Mutating a nanobody against a bacterial guanylyltransferase

The target is 3-phospho-D-glycerate guanylyltransferase from Ancylobacter: MNAKTGGIWAVVPVKPFGLAKQRLASAFTPIFRQELVRAMLCDVLAALREARGLAGFAVITADPQAGRLARDRGGRWLIESEVRGLNPAASEAAARFGAEGAAGLLVLPGDLPAVTAGEIDALISSHGSGRAASLIASQDGDGTNALLLSPPQAMGFAFGPGSFARHQAGAEALGIVPQVHESARFPGFARDIDTPDEVRRLTDLRPGSHTARLLASGHCS

The starting binder is a 122-residue nanobody: QVQLVESGGGLVQAGGSLRLSCAASGLTGSITTAGWFRQAPGKEREFVAAIYRGGITAYADSVKGRFTISRDNSKNTQYLQMNSLKPEDTAVYYCAARLSRRDSTGAYYYYWGQGTQVTVSS

The two are predicted to dock like this:
């Protein structure tokens, strides 16, 4: 495998902004929700750009706004053939990167405004060689906020409630003993933002981040 | 110190059954994954079965339908019921567990037992 094709890529599956974060609708206007989703994605993309262990990063989306954000920040836009949800999008990205000869694929959501390049690099440096899987739990331990696979299609994707156990089971049924990380070791990965209370409790964002600036400029309500 | 101790191994005729037990002690947190692995002579250790948070189970294809994993959380004990045993099941069986608490500095790995021999005669 040559060095150009043997690297680890990151991909962020992104819903069209107008369809995102419907659980925030009870507390936030549609305009604020879209601005928040955009800000969080920008902060995730900034962390991916700063990470040293990645060959590159991409967004997979049908939304041209999200695709342009990735391209403008030095990433790739993978045009999603149709909006079918997170797991089909991750599978499509894994197939594309696998066909290109990528050594591995990190899948993470775009709603991790506190994630850092240091955490991304720590995950990569701890990742195994050969056929490998590494997982980071969500804050409550139920979901998966990072799944790093080598090769990109080493196993299928089963994000959603209960997915931390499902990804472990899937890897082990295929003969891969995954590396499993608790949320407390990766706090920026653990803090996905999906509910109004999670937005209200956001603290310790990087000064000057897109999300910090949005929240500091005022809340909708 | 976390310790996992297997019991219930032995010699059995093909078609027979065994139940392996694994008692955990010295725990620094709750068990989130309870698993069994095995290693035959000259082969790499392989996954057999696990039960995860929420009661999700996984089995290797070679044992599906014949083996059943279970756990008793009140006793910190996990079990492997092995039915319809075949000579190919002959191996050292290792109990494994992952814990929820952060007592180490990195990824938390499986803790392992010392192993119990299962021999299936034809």
């Amino acid at each position: 495998m040559n060095a150009k094709t043997g690297g680890i890529w990151a991909v962020v599956p992104v819903k069209p902004f107008g369809l995102a974060k419907q659980r925030l609708a009870s507390a936030f206007t549609p305009i604020f929700r879209q601005e928040l989703v955009r800000a969080m994605l920008c902060d995730v993309l900034a962390a991916l750009r700063e990470a040293r262990g990645l060959a590159g990063f991409a967004v997979i989306t049908a939304d041209p706004q999200a695709g342009r954000l990735a391209r403008d920040r030095g990433g790739r836009w993978l045009i999603e053939s149709e909006v079918r949800g997170l797991n089909p999008a991750a599978s499509e990205a894994a197939a594309r990167f696998g066909a290109e000869g990528a050594a591995g694929l990190l899948v993470l959501p775009g709603d991790l405004p506190a994630v850092t390049a240091g955490e991304i690099d720590a995950l990569i440096s701890s990742h195994g060689s050969g056929r490998a899987a590494s997982l980071i739990a969500s804050q409550d331990g139920d979901g998966t906020n990072a799944l790093l696979l080598s090769p990109p299609q080493a196993m299928g994707f089963a994000f959603g409630p209960g997915s931390f156990a499902r990804h472990q089971a899937g890897a082990e049924a295929l003969g891969i003993v995954p590396q499993v990380h608790e949320s407390a070791r990766f706090p920026g990965f653990a803090r996905d933002i999906d509910t109004p209370d999670e937005v209200r409790r956001l603290t310790d964002l990087r000064p000057g981040s897109h999300t910090a600036r949005l929240l500091a400029s005022g809340h909708c309500s | 110190q976390v310790q996992l101790v297997e019991s219930g191994g032995g010699l059995v005729q093909a078609g027979g059954s065994l139940r392996l037990s694994c008692a955990a002690s010295g725990l620094t947190g709750s068990i989130t994954t309870a698993g069994w692995f095995r290693q035959a002579p000259g082969k790499e250790r392989e996954f057999v079965a696990a039960i995860y948070r929420g009661g999700i189970t996984a089995y290797a294809d070679s044992v599906k339908g014949r083996f059943t994993i279970s756990r008793d959380n009140s006793k910190n004990t996990q079990y492997l019921q092995m039915n319809s045993l075949k000579p190919e099941d002959t191996a050292v069986y290792y109990c494994a567990a992952r814990l929820s608490r952060r007592d180490s500095t990195g990824a938390y790995y499986y803790y392992w037992g010392q192993g119990t021999q299962v021999t299936v005669s034809s």

Numbering is sequential along each chain, with no antibody scheme, so every residue numbered above 122 is the target's. The site includes a helix spanning A165 to A173, a loop with V177 and P178, a strand around V180, and then E182 and R185. The binder's CDR2 loop lies against the helix, while CDR3 reaches from E172 along the strand. All structures and effects on binding here are computed, and none has been tested in the lab. Each design is made from the best so far, the incumbent.

1. Does predicted binding drop after R98K? Yes, sharply. In CDR3, R98 forms a salt bridge with the target's E172, hydrogen bonds to the backbone of P178 and rests against V180. With lysine, no reliable binding arrangement emerges. Lysine keeps the charge, so the position probably also depends on arginine's reach and its flat, hydrogen-bonding tip.

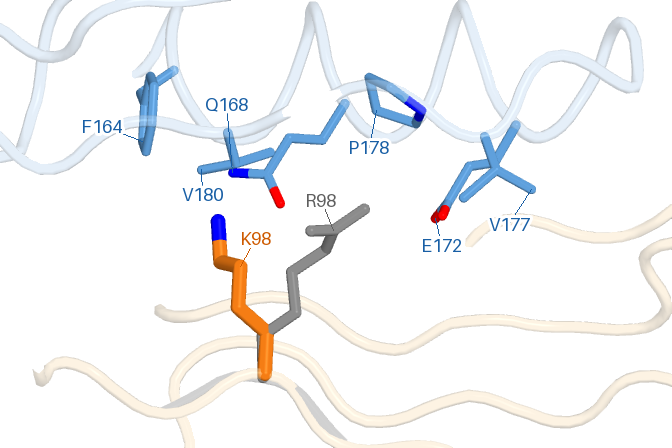
R98K overlaid on the incumbent's pose near E172, P178 and V180, with the old side chain gray, the new one orange and target residues blue. Throughout, dashed lines are the polar contacts of just the one model drawn; some don't hold up in repeat predictions, and the text doesn't count them.

2. Imagine the incumbent with R53N and R98Y. How would its affinity compare? It is predicted to be far lower. R53, in CDR2, normally hydrogen bonds to the backbone of the target's G141, and asparagine may be too short for that. Tyrosine at 98 cannot make the salt bridge with E172. The new complex is too uncertain to inspect, and either mutation could contribute.

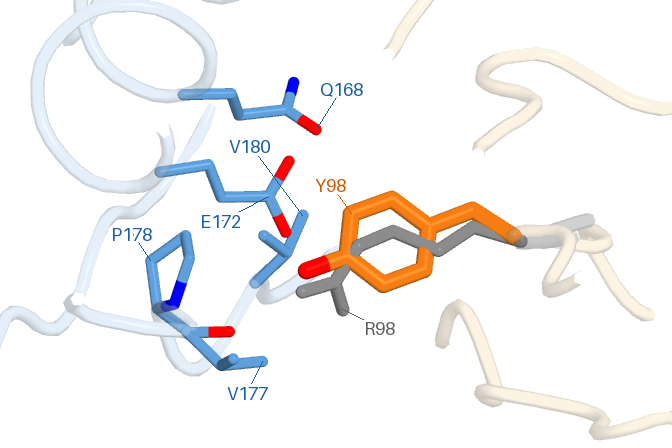
R98Y overlaid on the incumbent's pose, beside the target's E172, P178 and V180.

3. What does Y109L do to the strength of the complex? It greatly weakens it in the prediction. Y109, in CDR3, has no steady contact with the target, yet the leucine version finds no convincing placement. The contacts don't explain this, though the ring may help shape the loop.

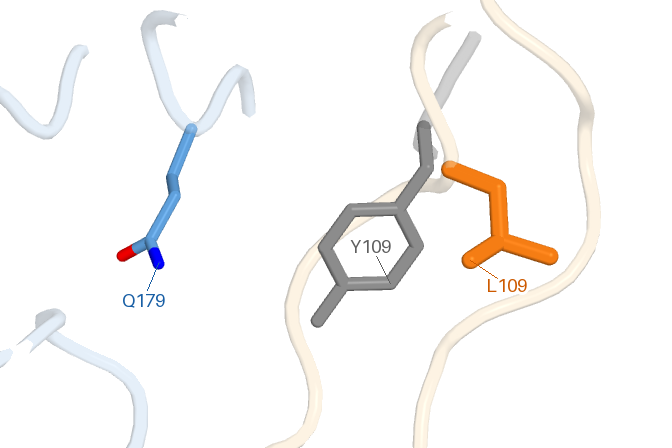
Y109L, shown with the target's Q179.

4. Is binding expected to fall with Y52R? Yes, a long way. Y52, in CDR2, lies across the target's A165, Q168, A169 and E172 and hydrogen bonds to E172. Arginine leaves the binder's position unresolved. Its charge could suit a glutamate, but a flexible chain probably cannot cover the helix as a ring does.

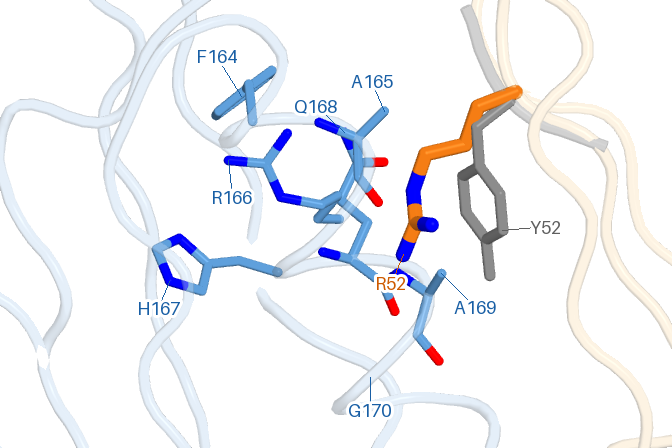
Y52R overlaid on the incumbent's pose, by the target's A165, Q168 and A169.

5. Suppose only A107H is changed. Where does affinity land? Far below the incumbent's, by prediction. A107, in CDR3, just grazes the target's V180 and H181, and the histidine version has no dependable fit. A light contact need not mean spare room, and the ring may crowd the strand or distort the loop.

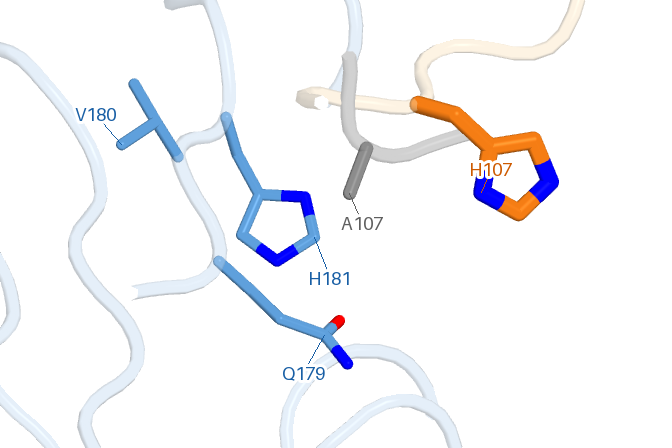
A107H overlaid on the incumbent's pose, near the target's Q179, V180 and H181.

6. What do R101G and S104P together do to the complex? They strengthen it in the prediction, and this design becomes the incumbent. R101 has no lasting target contact, whereas G101 hydrogen bonds through its backbone to E182. Meanwhile P104 lacks serine's backbone bond to R185, and the binder's R102 stops leaning on E182. Glycine permits unusual backbone angles and proline restricts them, so CDR3 may settle into a better shape. Neither mutation can be credited alone.

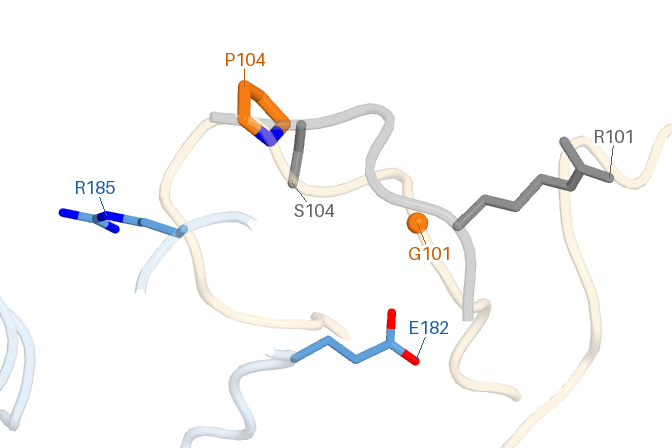
R101G and S104P, with the target's E182 and R185.

7. Does modeled binding go down after I56L? No, it goes up, and L56 is carried forward. Isoleucine at this CDR2 position touches only the target's A165, while leucine also reaches R166 and A169. The two are the same size, but leucine branches farther from the backbone, which seems to spread its nonpolar surface better over the helix.

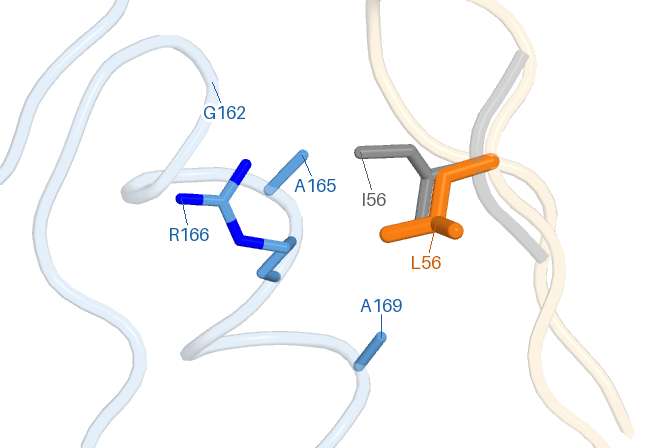
I56L, with the target's A165, R166 and A169.

8. Picture the incumbent with A58Y and A107W. How would it compare? Its predicted affinity is much lower. The binder's A58 sits against A169 on the helix, and A107 brushes V180 and H181. With large rings at both positions, no trustworthy complex emerges. Crowding is plausible, though the two effects cannot be separated.

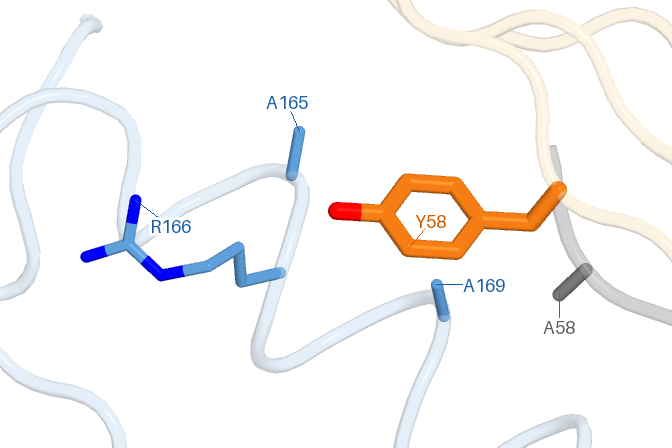
A58Y, with the target's A165, R166 and A169.

9. How does D103F affect the strength of the complex? It is predicted to weaken it. D103, in CDR3, has no consistent target contact, while phenylalanine lies against R185. The added contact doesn't account for the decline. Perhaps an oily ring is poorly suited to a spot where aspartate can face water.

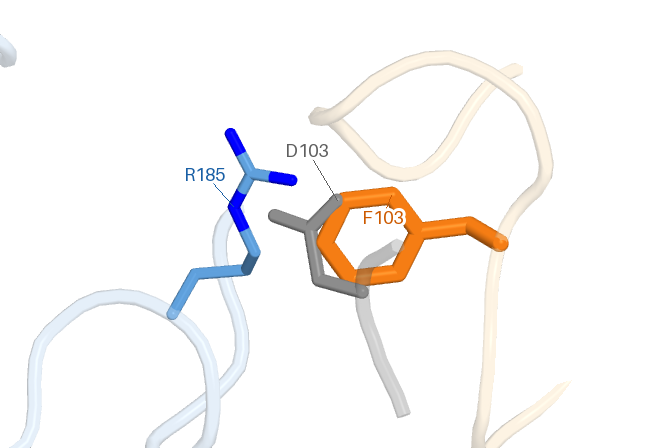
D103F beside the target's R185, with the incumbent overlaid on the new pose.

10. Does predicted binding fall with L56F and Y108F? Yes, steeply. F56 keeps leucine's contacts with the target's A165 and R166 but loses A169. In CDR3, F108 keeps the backbone hydrogen bond with V180, but its packing moves from V180 to E182. The binder's R53 also gains a salt bridge with E182. Poorer fit at either mutated position may outweigh that gain.

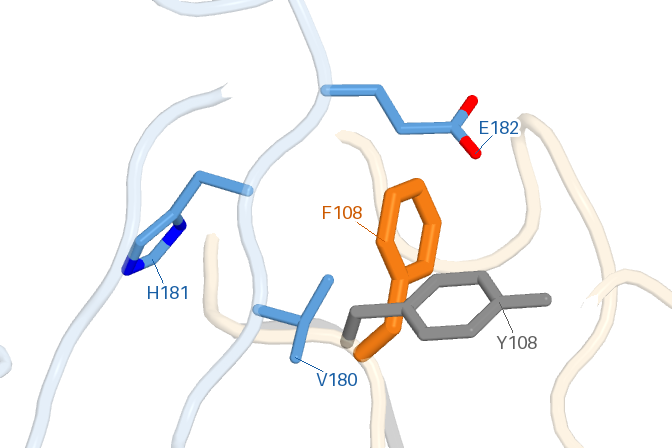
Y108F, with the target's V180, H181 and E182.

11. Take a design that differs only by Y108L. How does its affinity compare? It is predicted to be higher, making this the new incumbent. Leucine keeps tyrosine's backbone bond and packing with the target's V180 and adds contact with E182. Elsewhere, the binder's P104 gains a backbone bond to R185, and framework residue F47 loses touch with A173. A compact, branched side chain may nestle against the strand better than a ring.

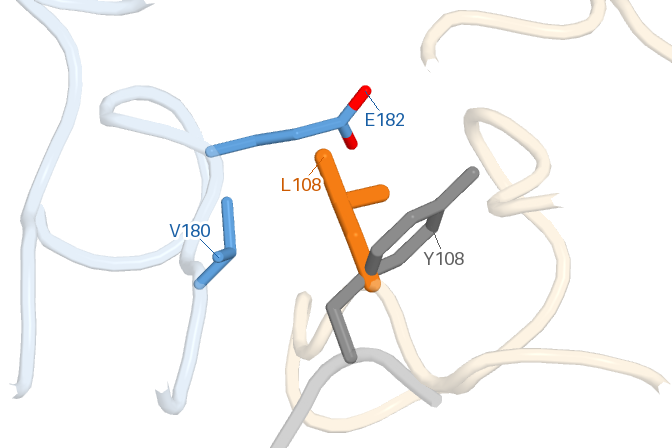
Y108L, with the target's V180 and E182.

12. What does Y52E do to the complex? It weakens predicted binding severely. Tyrosine's broad contact with the helix and hydrogen bond to E172 give way to no clear binding mode. Glutamate may repel E172, but since arginine also fares badly here, losing the tyrosine is the likelier common cause.

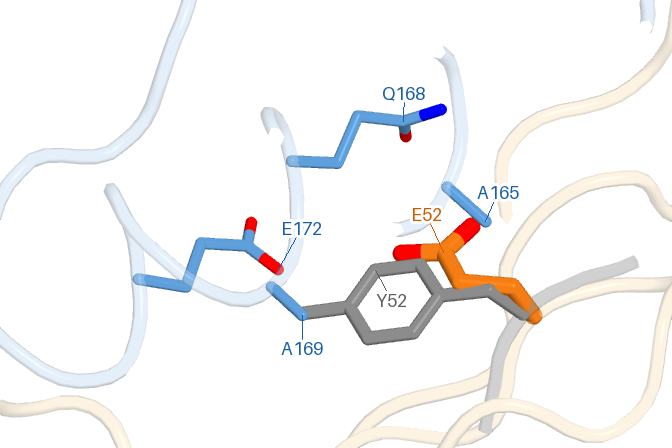
Y52E overlaid on the incumbent's pose, by the target's A165, Q168, A169 and E172.

13. Is binding expected to drop after R98L and A107R? Yes, heavily, and the binder can no longer be placed with confidence. Leucine cannot reproduce arginine's polar links to the target's E172 and P178, and R107 puts a long, charged chain where alanine skims V180 and H181. Both positions have already proved sensitive, so either could be responsible.

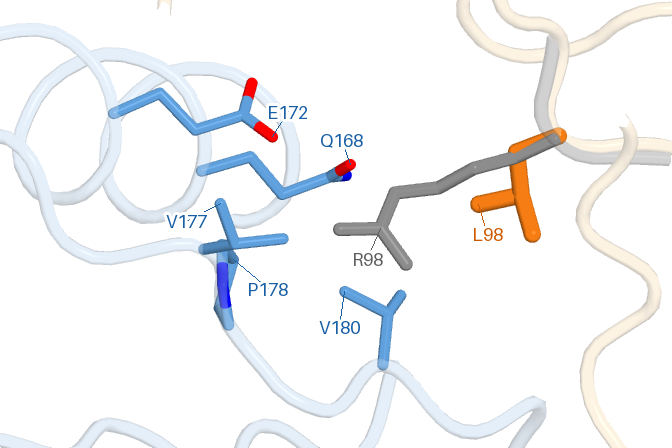
R98L overlaid on the incumbent's pose, near the target's E172, P178 and V180.

14. Imagine adding P104S and T105N in CDR3. How would affinity compare? It is predicted to be roughly unchanged, so the incumbent stays. Serine loses proline's backbone bond to the target's R185, position 105 only grazes R185 either way, and the binder's R53 gains a salt bridge with E182. These shifts may offset each other, or this stretch may simply be tolerant.

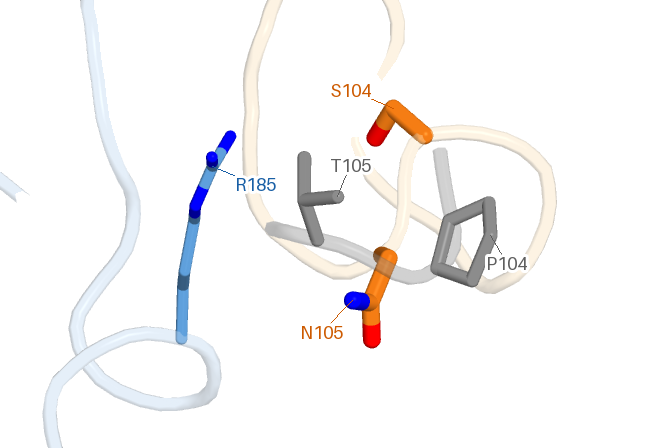
P104S and T105N, with the target's R185.

15. What does R98Y alone do to the strength of the complex? It weakens it greatly in the prediction. Arginine's contacts with the target's E172, P178 and V180 give way to an unresolved arrangement, this time with R53 intact. A neutral ring apparently cannot stand in for arginine's combination of charge and hydrogen bonding.

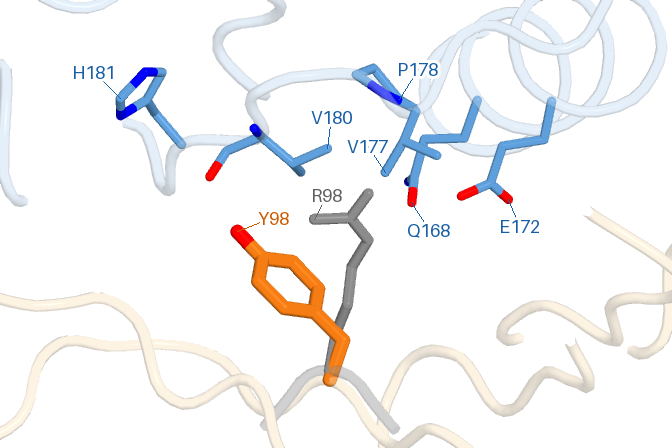
R98Y overlaid on the incumbent's pose, among the target's E172, V177, P178 and V180.

The best design overall is design 11, which carries I56L, R101G, S104P and Y108L. It has a confidently modeled interface and is predicted to bind far better than the start: QVQLVESGGGLVQAGGSLRLSCAASGLTGSITTAGWFRQAPGKEREFVAAIYRGGLTAYADSVKGRFTISRDNSKNTQYLQMNSLKPEDTAVYYCAARLSGRDPTGALYYYWGQGTQVTVSS

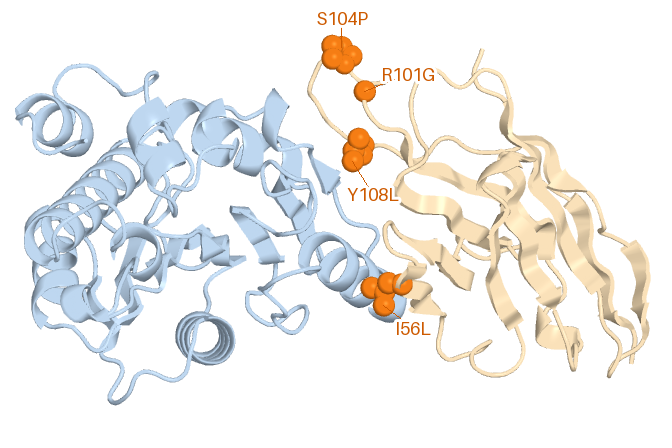
The final complex, with the target pale blue, the binder pale orange and the side chains that differ from the start as orange spheres.

So what does this target want? The predictions favor a binder that surrounds E172, with a salt bridge from R98, hydrogen bonds from Y52 and Y110, and packing from F47. Arginine at 98 and tyrosine at 52 beat every replacement tried. Along the same helix, leucine is favored at 56 against the target's A165, R166 and A169. The binder's T33 bonds to Q168 and F37 rests on V177, though these, like F47 and Y110, were never varied.

Along the strand, the predictions favor a CDR3 that pairs backbone to backbone, L108 with the target's V180 and G106 with E182, while leucine supplies compact nonpolar packing. Glycine at 101 and proline at 104 help as a pair, although serine at 104 does about as well alongside N105. The predictions argue against bulk at 107 and possibly 58, phenylalanine at 103 or at 56 and 108 together, and leucine in place of Y109, which seems to matter even without a steady contact with the target.